# A minibinder for the beta-grasp domain of glutamine synthetase

The target was the beta-grasp domain of *Salmonella typhimurium* glutamine synthetase, the enzyme that makes glutamine from glutamate and ammonia. Its site consisted of beta strands flanked by loops and short helices.

Target sequence: HEVKFVDLRFTDTKGKEQHVTIPAHQVNAEFFEEGKMFDGSSIGGWKGINESDMVLMPDASTAVIDPFFADSTLIIRCDILEPGT

Starting binder sequence: SRRRRARFVATEANFDAAMADFARQAPGFGRVVRRIARVARRMLRVDSDEARSELLRILQEAFGDNFDFAVQHTPDGRPQVVIEVEWDEDEPNQ

Computed backbone of the complex, before any changes:
Amino acid sequence: HEVKFVDLRFTDTKGKEQHVTIPAHQVNAEFFEEGKMFDGSSIGGWKGINESDMVLMPDASTAVIDPFFADSTLIIRCDILEPGT
Amino acid sequence: SRRRRARFVATEANFDAAMADFARQAPGFGRVVRRIARVARRMLRVDSDEARSELLRILQEAFGDNFDFAVQHTPDGRPQVVIEVEWDEDEPNQ
């Protein structure tokens, strides 16, 4: 319960590992059910026409503590989904 | 109160312009913007855990739980820092 940050890790559409760090308080039951909306235009591997929102869908079974950060950080791997399909 | 949002998207090539644009989006946060920019510039050169930790602490101190942070790469492989923040701004006559 003392986790400060969550590092969401995913592979972009070009096969490169990417990550987004968010405060731990953003991670609740709704987050695991719906994922996190993210502006895909900021990620080099999936840029759409102009701007496209993407969803990072977390896999709770992958959650591990990052042993190398000074601040308590939980690592969760995510899939990338297109919204609203 | 009003909900405000600011986004910082920077590479080495556009860093000064990105910083100026971020400052315009968050005018009450000038000191914080300069601190963020200093660490972000360092991260664009060397992506280190120490720089990430420092940036996360700055963001949390200033914006609480209302931020996202990433270091990514452009399609041509250049590093890019992306930061989004939100805050509530009180009206002057409230």
């Amino acid at each position: 319960h003392e986790v400060k940050f969550v590092d969401l890790r995913f592979t972009d559409t070009k096969g490169k590992e990417q990550h987004v760090t968010i405060p731990a308080h953003q991670v609740n039951a709704e987050f695991f059910e719906e994922g996190k909306m993210f502006d895909g235009s900021s990620i080099g591997g999936w840029k759409g026409i102009n701007e496209s929102d993407m969803v990072l869908m977390p896999d709770a079974s992958t959650a591990v503590i990052d042993p190398f950060f000074a601040d308590s950080t939980l690592i969760i791997r995510c899939d990338i989904l297109e919204p609203g399909t | 109160s009003r909900r405000r949002r600011a986004r910082f998207v920077a590479t080495e090539a556009n860093f000064d312009a990105a910083m100026a644009d971020f400052a315009r989006q968050a005018p009450g946060f000038g000191r914080v913007v300069r601190r963020i920019a200093r660490v972000a510039r360092r991260m664009l050169r060397v992506d280190s855990d120490e720089a990430r930790s420092e940036l996360l602490r700055i963001l949390q101190e200033a914006f609480g739980d209302n931020f996202d942070f990433a270091v990514q790469h452009t399609p041509d492989g250049r590093p890019q820092v992306v930061i989004e923040v939100e805050w509530d701004e009180d009206e002057p006559n409230q």

In the 94-residue starting binder, strand 2 made a backbone hydrogen bond with target Thr21, while helix 3 lay across target Phe5, His19 and Phe69. All structures and binding outcomes described here were computed predictions, not measurements. Each mutant was built from, and compared with, the best design so far, called the working design.

## Strand 2 and its neighbors

The D68M+Q72T mutant looked like an improvement in predicted binding. On binder strand 2, Met68 exchanged a salt bridge to target Lys36 for packing against Val20 and Ile22, hydrophobic residues that suit methionine. Binder Thr72 hydrogen-bonded to target Gln18 and the Gly44 backbone. Either mutation could have helped, and both were carried forward.

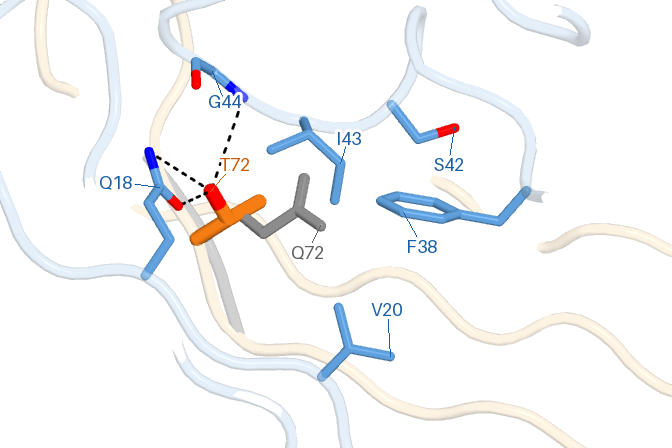
Q72T near target Gln18, Ile43 and Gly44, with the old side chain gray, the new one orange and target residues blue. The close-ups each come from a single predicted structure, whose polar contacts are dashed; the text goes by what most predictions agree on, which may be fewer bonds.

In terms of predicted binding, S53N made the binder inferior to the working design. Ser53, on binder helix 3, had rested against target Phe69 and hydrogen-bonded to Asp71. The longer asparagine only grazed them, and losing those interactions probably explained the decline. Serine was retained.

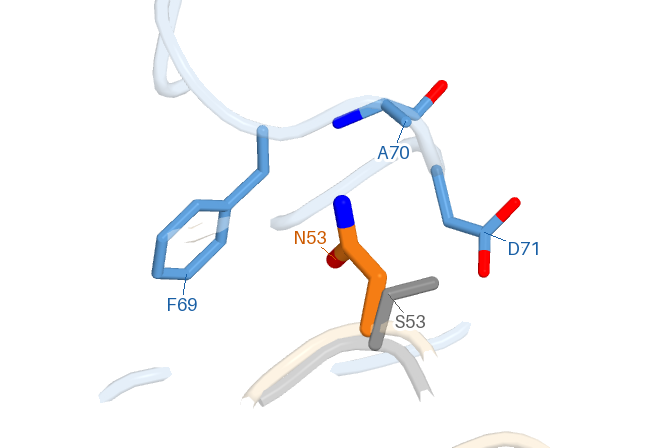
S53N beside target Phe69, Ala70 and Asp71.

With M68E in place, the modelled binder probably underperformed the working design. Binder Glu68 formed a salt bridge with target Lys36 and touched Phe38, but left Val20 and Ile22. The charge pair apparently fell short of replacing that hydrophobic packing, and methionine stayed.

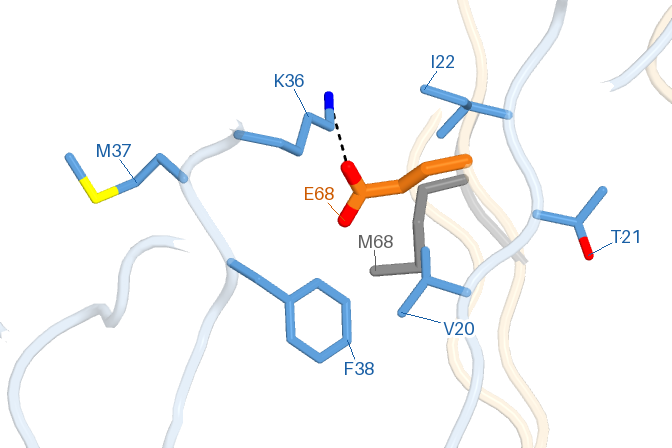
M68E among target Val20, Ile22, Lys36 and Phe38.

Mutant F69V+V71I+H73Q was predicted to preserve binding. Along binder strand 2, Val69 kept the backbone bond to target Thr21, Ile71 added one to target His19, and Gln73 met target Lys16 and Gln18. However, the pose shifted and binder Asp65 lost its hydrogen bond to target His25, perhaps cancelling the gains. The set was not adopted.

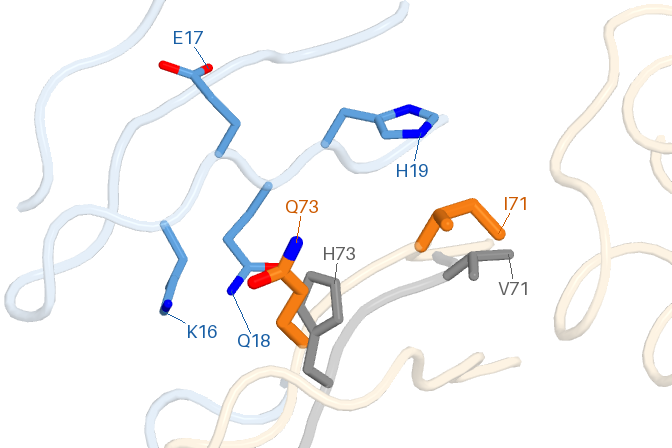
H73Q and V71I along target Lys16 through His19.

The takeaway for L59A+V71I+Q80R was that predicted binding probably deteriorated. Binder Ile71 and Arg80, on strands 2 and 3, only skimmed the target, and position 59 had no consistent contact before or after. Removing the leucine may have disturbed helix 3, where binder Ser53 and Gln60 lost packing, but the cause was not isolated. None was kept.

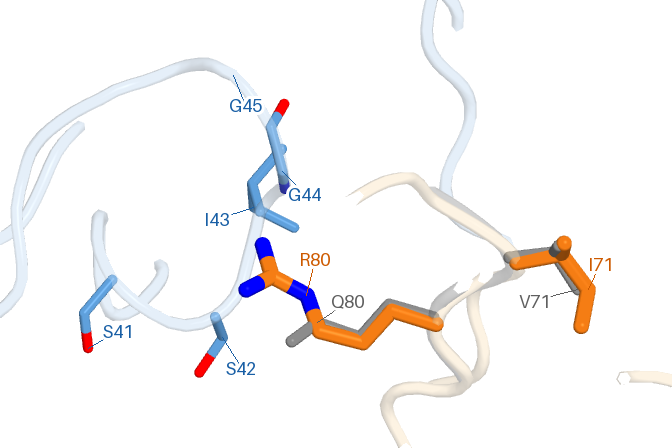
Q80R and V71I, with target Ser41 through Gly45.

The F69L mutant looked like a step forward in the predictions and became the working design. Binder residue 69 kept its backbone bond to target Thr21, while binder Val71 gained one to target His19. Leucine may have let the strands pair more closely, although that bond had also appeared in the Val69 combination without a net benefit.

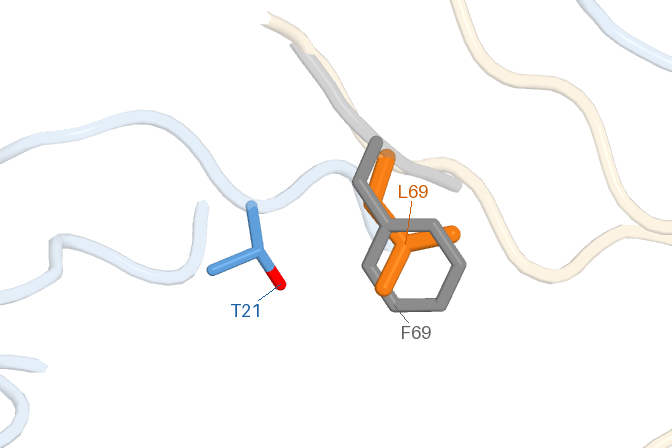
F69L opposite target Thr21.

As for expected binding, D65I+F67N+V71W left the binder far inferior to the working design, and it was discarded. No reliable placement emerged, so new contacts could not be assigned. Previously, binder loop residue Asp65 had engaged target Pro23, His25 and Gln26, and binder Phe67 had covered target Phe5 and Pro23. Losing these side chains could have been responsible, as could crowding a tryptophan opposite target His19.

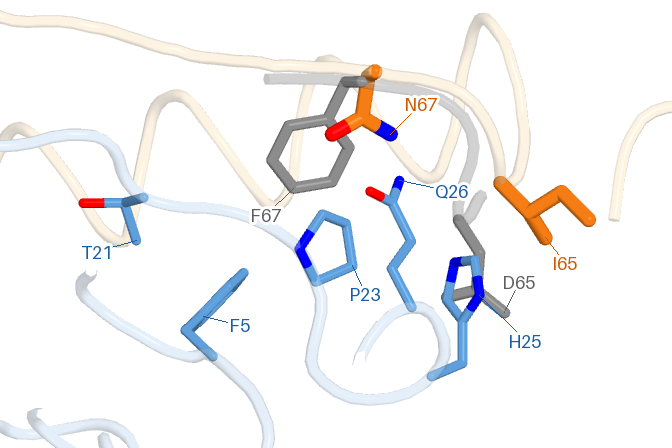
F67N and D65I, with target Phe5, Pro23, His25 and Gln26.

## Helix 3 and the loops

With D47Y+L56A+F67W in place, the binder was predicted to outperform the working design. Binder Tyr47 reached from its loop to target His19, where aspartate had made no lasting contact. Binder Ala56 kept target Phe5 but released Thr21 and Phe69, while binder Trp67 spread across target Phe5, Thr21, Ile22 and Pro23. The smaller helix residue may have made room for the larger ring. Meanwhile, binder Arg52 gained a salt bridge to target Asp7, and binder Ser53 lost its bond to target Asp71. All three mutations were carried forward.

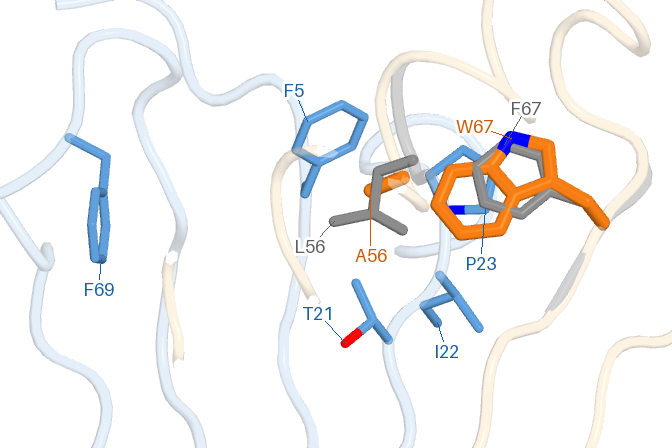
F67W and L56A near target Phe5, Thr21, Ile22 and Pro23.

Mutant R57V+P75T left computed binding about the same and was set aside. Binder Val57 still touched target Phe5 but could not form the arginine's salt bridge to Asp71. In a binder loop, Thr75 picked up target Lys47. Either the bridge contributed little or new contacts compensated for it.

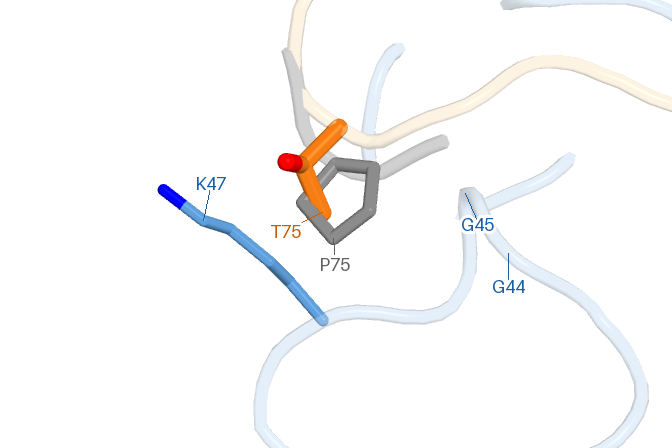
P75T near target Gly44, Gly45 and Lys47.

For Y47I, the upshot was that predicted binding held steady. Isoleucine lost the tyrosine's contact with target His19, which binder Arg52 now packed against. The aromatic ring therefore seemed dispensable, though it remained in the working design.

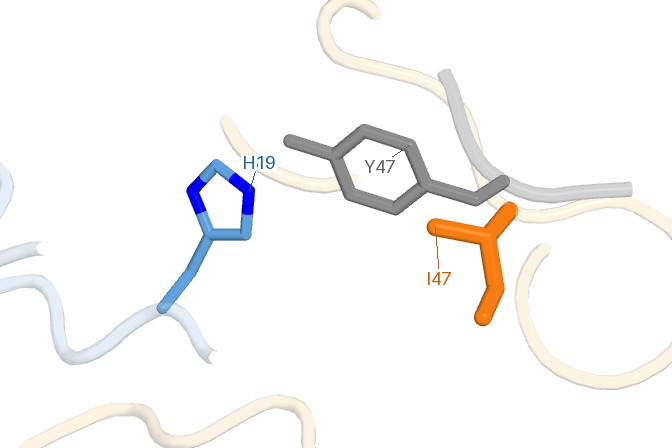
Y47I beside target His19.

The A56Y+R57K mutant looked like a step backward for predicted binding and was dropped. Binder Tyr56 touched target Phe5 and Phe69 and hydrogen-bonded to Thr21, but binder Lys57 lost the bridge to target Asp71, and binder Gln60 left target Phe5. Because the Val57 mutant had tolerated losing that bridge, crowding at position 56 was the likelier explanation.

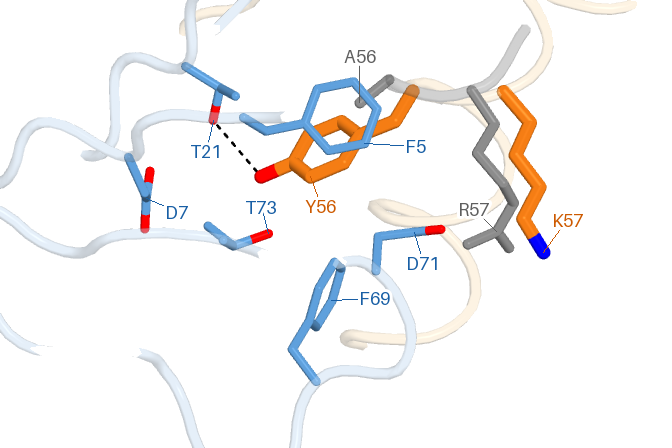
A56Y and R57K among target Phe5, Thr21, Phe69 and Asp71.

## Along the binder's sheet

In modelled binding, L69V+Q80R put the binder on par with the working design. Binder Val69 gave up the leucine's packing against target Thr21 but kept the backbone bond, which presumably mattered more. Binder Arg80 merely brushed target Gly44 and Gly45. Neither mutation was retained.

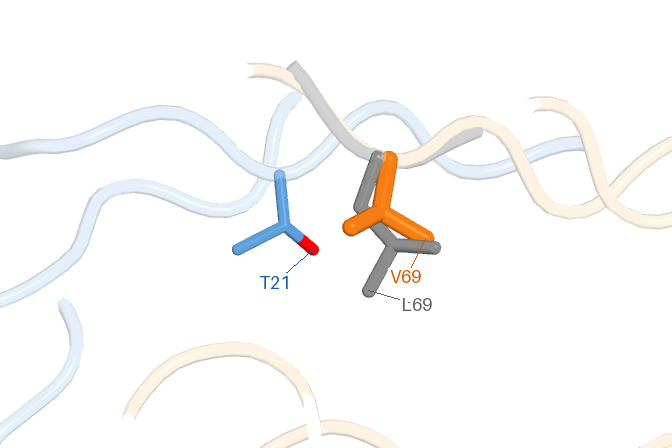
L69V opposite target Thr21.

With E50I+D65N+M68F in place, the binder matched the working design in the predictions and did not replace it. Binder Asn65 reproduced the aspartate's contacts with target Pro23, His25 and Gln26, suggesting that charge was unnecessary there. Binder Phe68 found an alternative hydrophobic partner in target Phe38, leaving Val20 and Ile22. Binder position 50 was peripheral before and after.

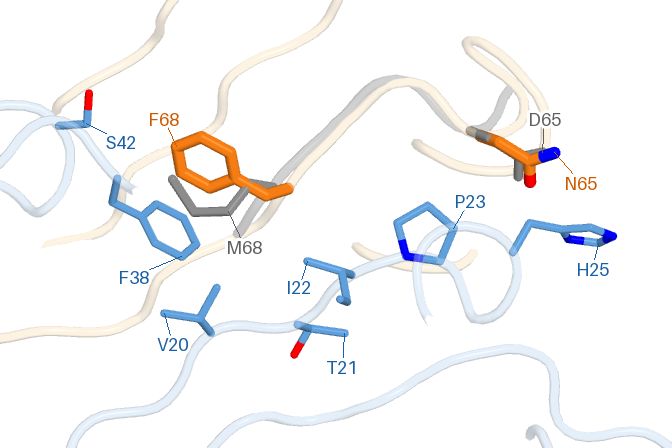
D65N and M68F near target Val20, Pro23, His25 and Phe38.

In mutant S53H+M68E, predicted binding was preserved. Binder Glu68 again traded target Val20 and Ile22 for Lys36 and Phe38. Where serine had made little contact, binder His53 lay against target Phe5 and Phe69 and hydrogen-bonded to Ser72 and Thr73. This may have offset the glutamate's probable cost, but neither mutation was adopted.

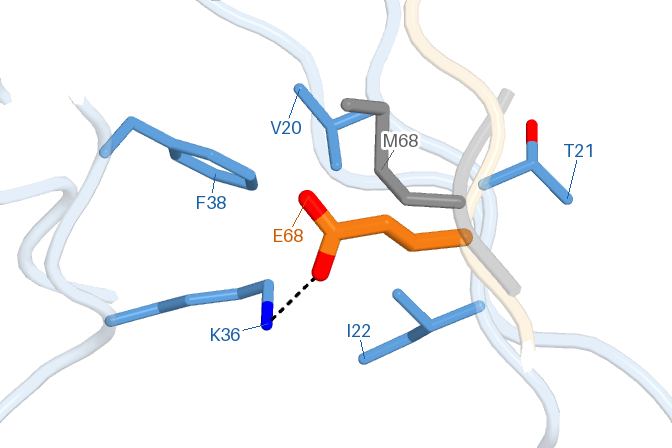
M68E with target Val20, Ile22, Lys36 and Phe38.

The result for W67F was that computed binding held steady. Binder Phe67 missed target Thr21 but still covered Phe5, Ile22 and Pro23, so either aromatic ring seemed adequate. Tryptophan stayed, although this reversion suggested that it alone had not produced the gain from D47Y+L56A+F67W.

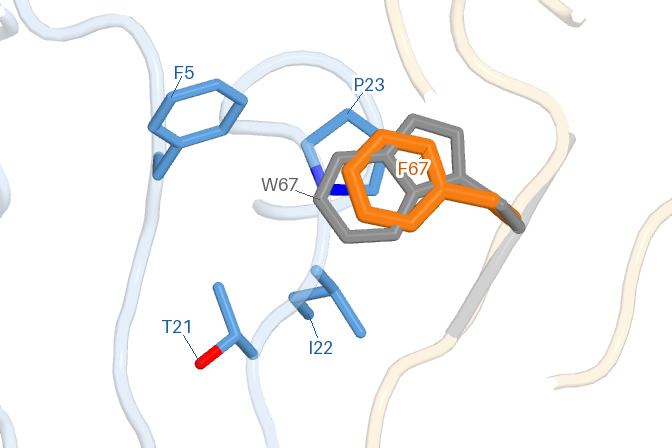
W67F near target Phe5, Thr21, Ile22 and Pro23.

The V71S+T74N mutant looked like a wash in predicted binding and was not kept. Binder Ser71 maintained the bond to target His19, as expected of an interaction between main-chain atoms. Farther along strand 2, binder position 74 made only glancing contact with either side chain.

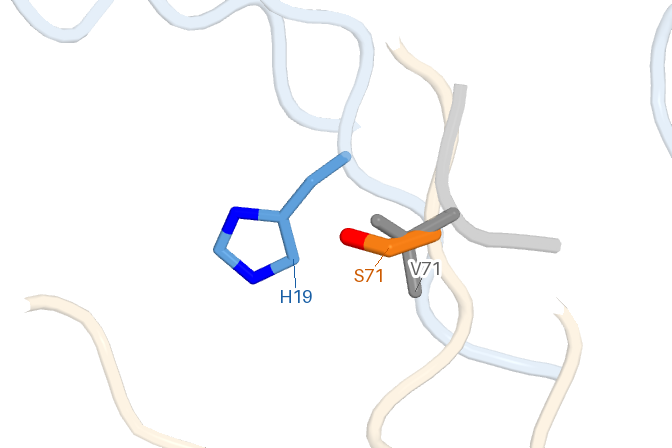
V71S opposite target His19.

## The helix face near target Phe5 and Thr73

In terms of predicted binding, E50L+S53M+W67T made the binder inferior to the working design, which stayed unchanged. Binder Leu50 gained target Phe69, and binder Met53 reached target Phe5 and Phe68. Binder Thr67, however, kept only its backbone bond to target Gln26. Losing the aromatic cover over target Phe5 and Pro23 plausibly outweighed the new helix contacts.

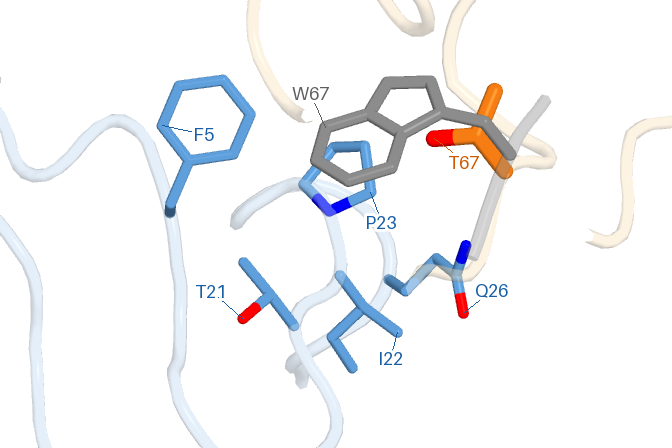
W67T with target Phe5, Ile22, Pro23 and Gln26.

With S53N+V82T in place, the binder was predicted to outperform the working design, and both mutations were kept. Binder Asn53 hydrogen-bonded to target Thr73, and binder Asp49 gained a salt bridge to target Arg9, while Thr82 on binder strand 3 loosened its contact with target Ser42. Earlier, S53N had cost a bond to target Asp71, but here serine had already lost it, so asparagine perhaps had more to offer. A contribution from V82T could not be excluded.

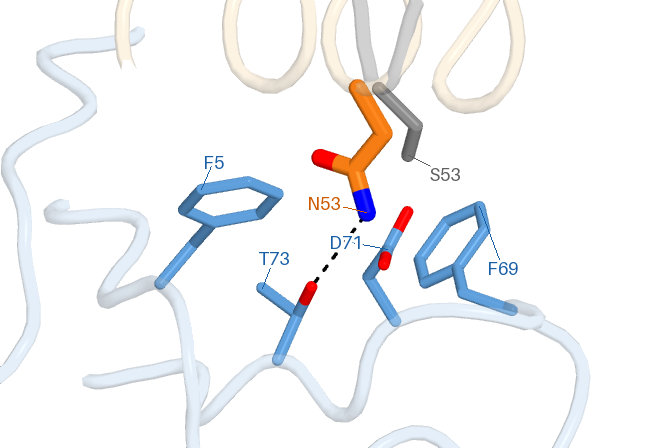
S53N among target Phe5, Phe69, Asp71 and Thr73.

## The whole interface

The best design overall carried D47Y+S53N+L56A+F67W+D68M+F69L+Q72T+V82T. It was predicted to bind far better than the start, with a confidently modelled interface.

Final binder sequence: SRRRRARFVATEANFDAAMADFARQAPGFGRVVRRIARVARRMLRVYSDEARNELARILQEAFGDNWMLAVTHTPDGRPQVTIEVEWDEDEPNQ

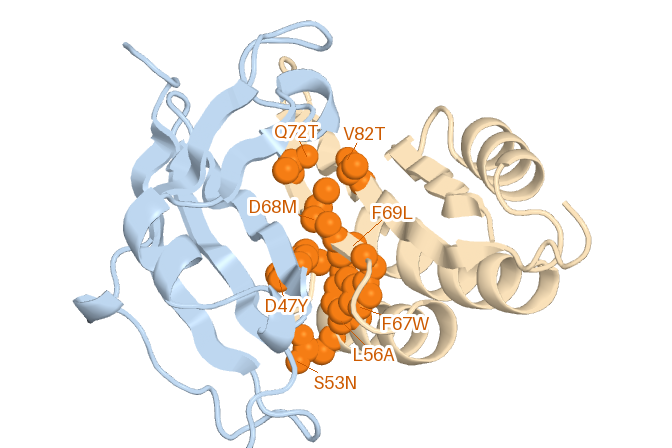
The final complex, with the target pale blue, the binder pale orange and side chains that differ from the start as orange spheres.

The predictions favored a binder strand paired through the backbones of positions 69 and 71 with target Thr21 and His19. Leucine was preferred to phenylalanine at 69, while valine there and serine at 71 were tolerated. Beside this pairing, the favored designs had an aromatic ring at binder position 67 over target Phe5 and Pro23, a hydrophobic residue such as methionine at 68, and aspartate or asparagine at 65 against target His25.

On binder helix 3, the best combination placed alanine at 56 when 67 was tryptophan, arginine at 52 against target Asp7, and a hydrogen-bonding residue at 53 whose ideal identity seemed to depend on its surroundings. Binder positions 47 and 57 appeared more forgiving. The predictions argued against small polar residues at 67 and, less firmly, against tyrosine at 56, tryptophan at 71 and alanine at 59, although each was tested only alongside other mutations.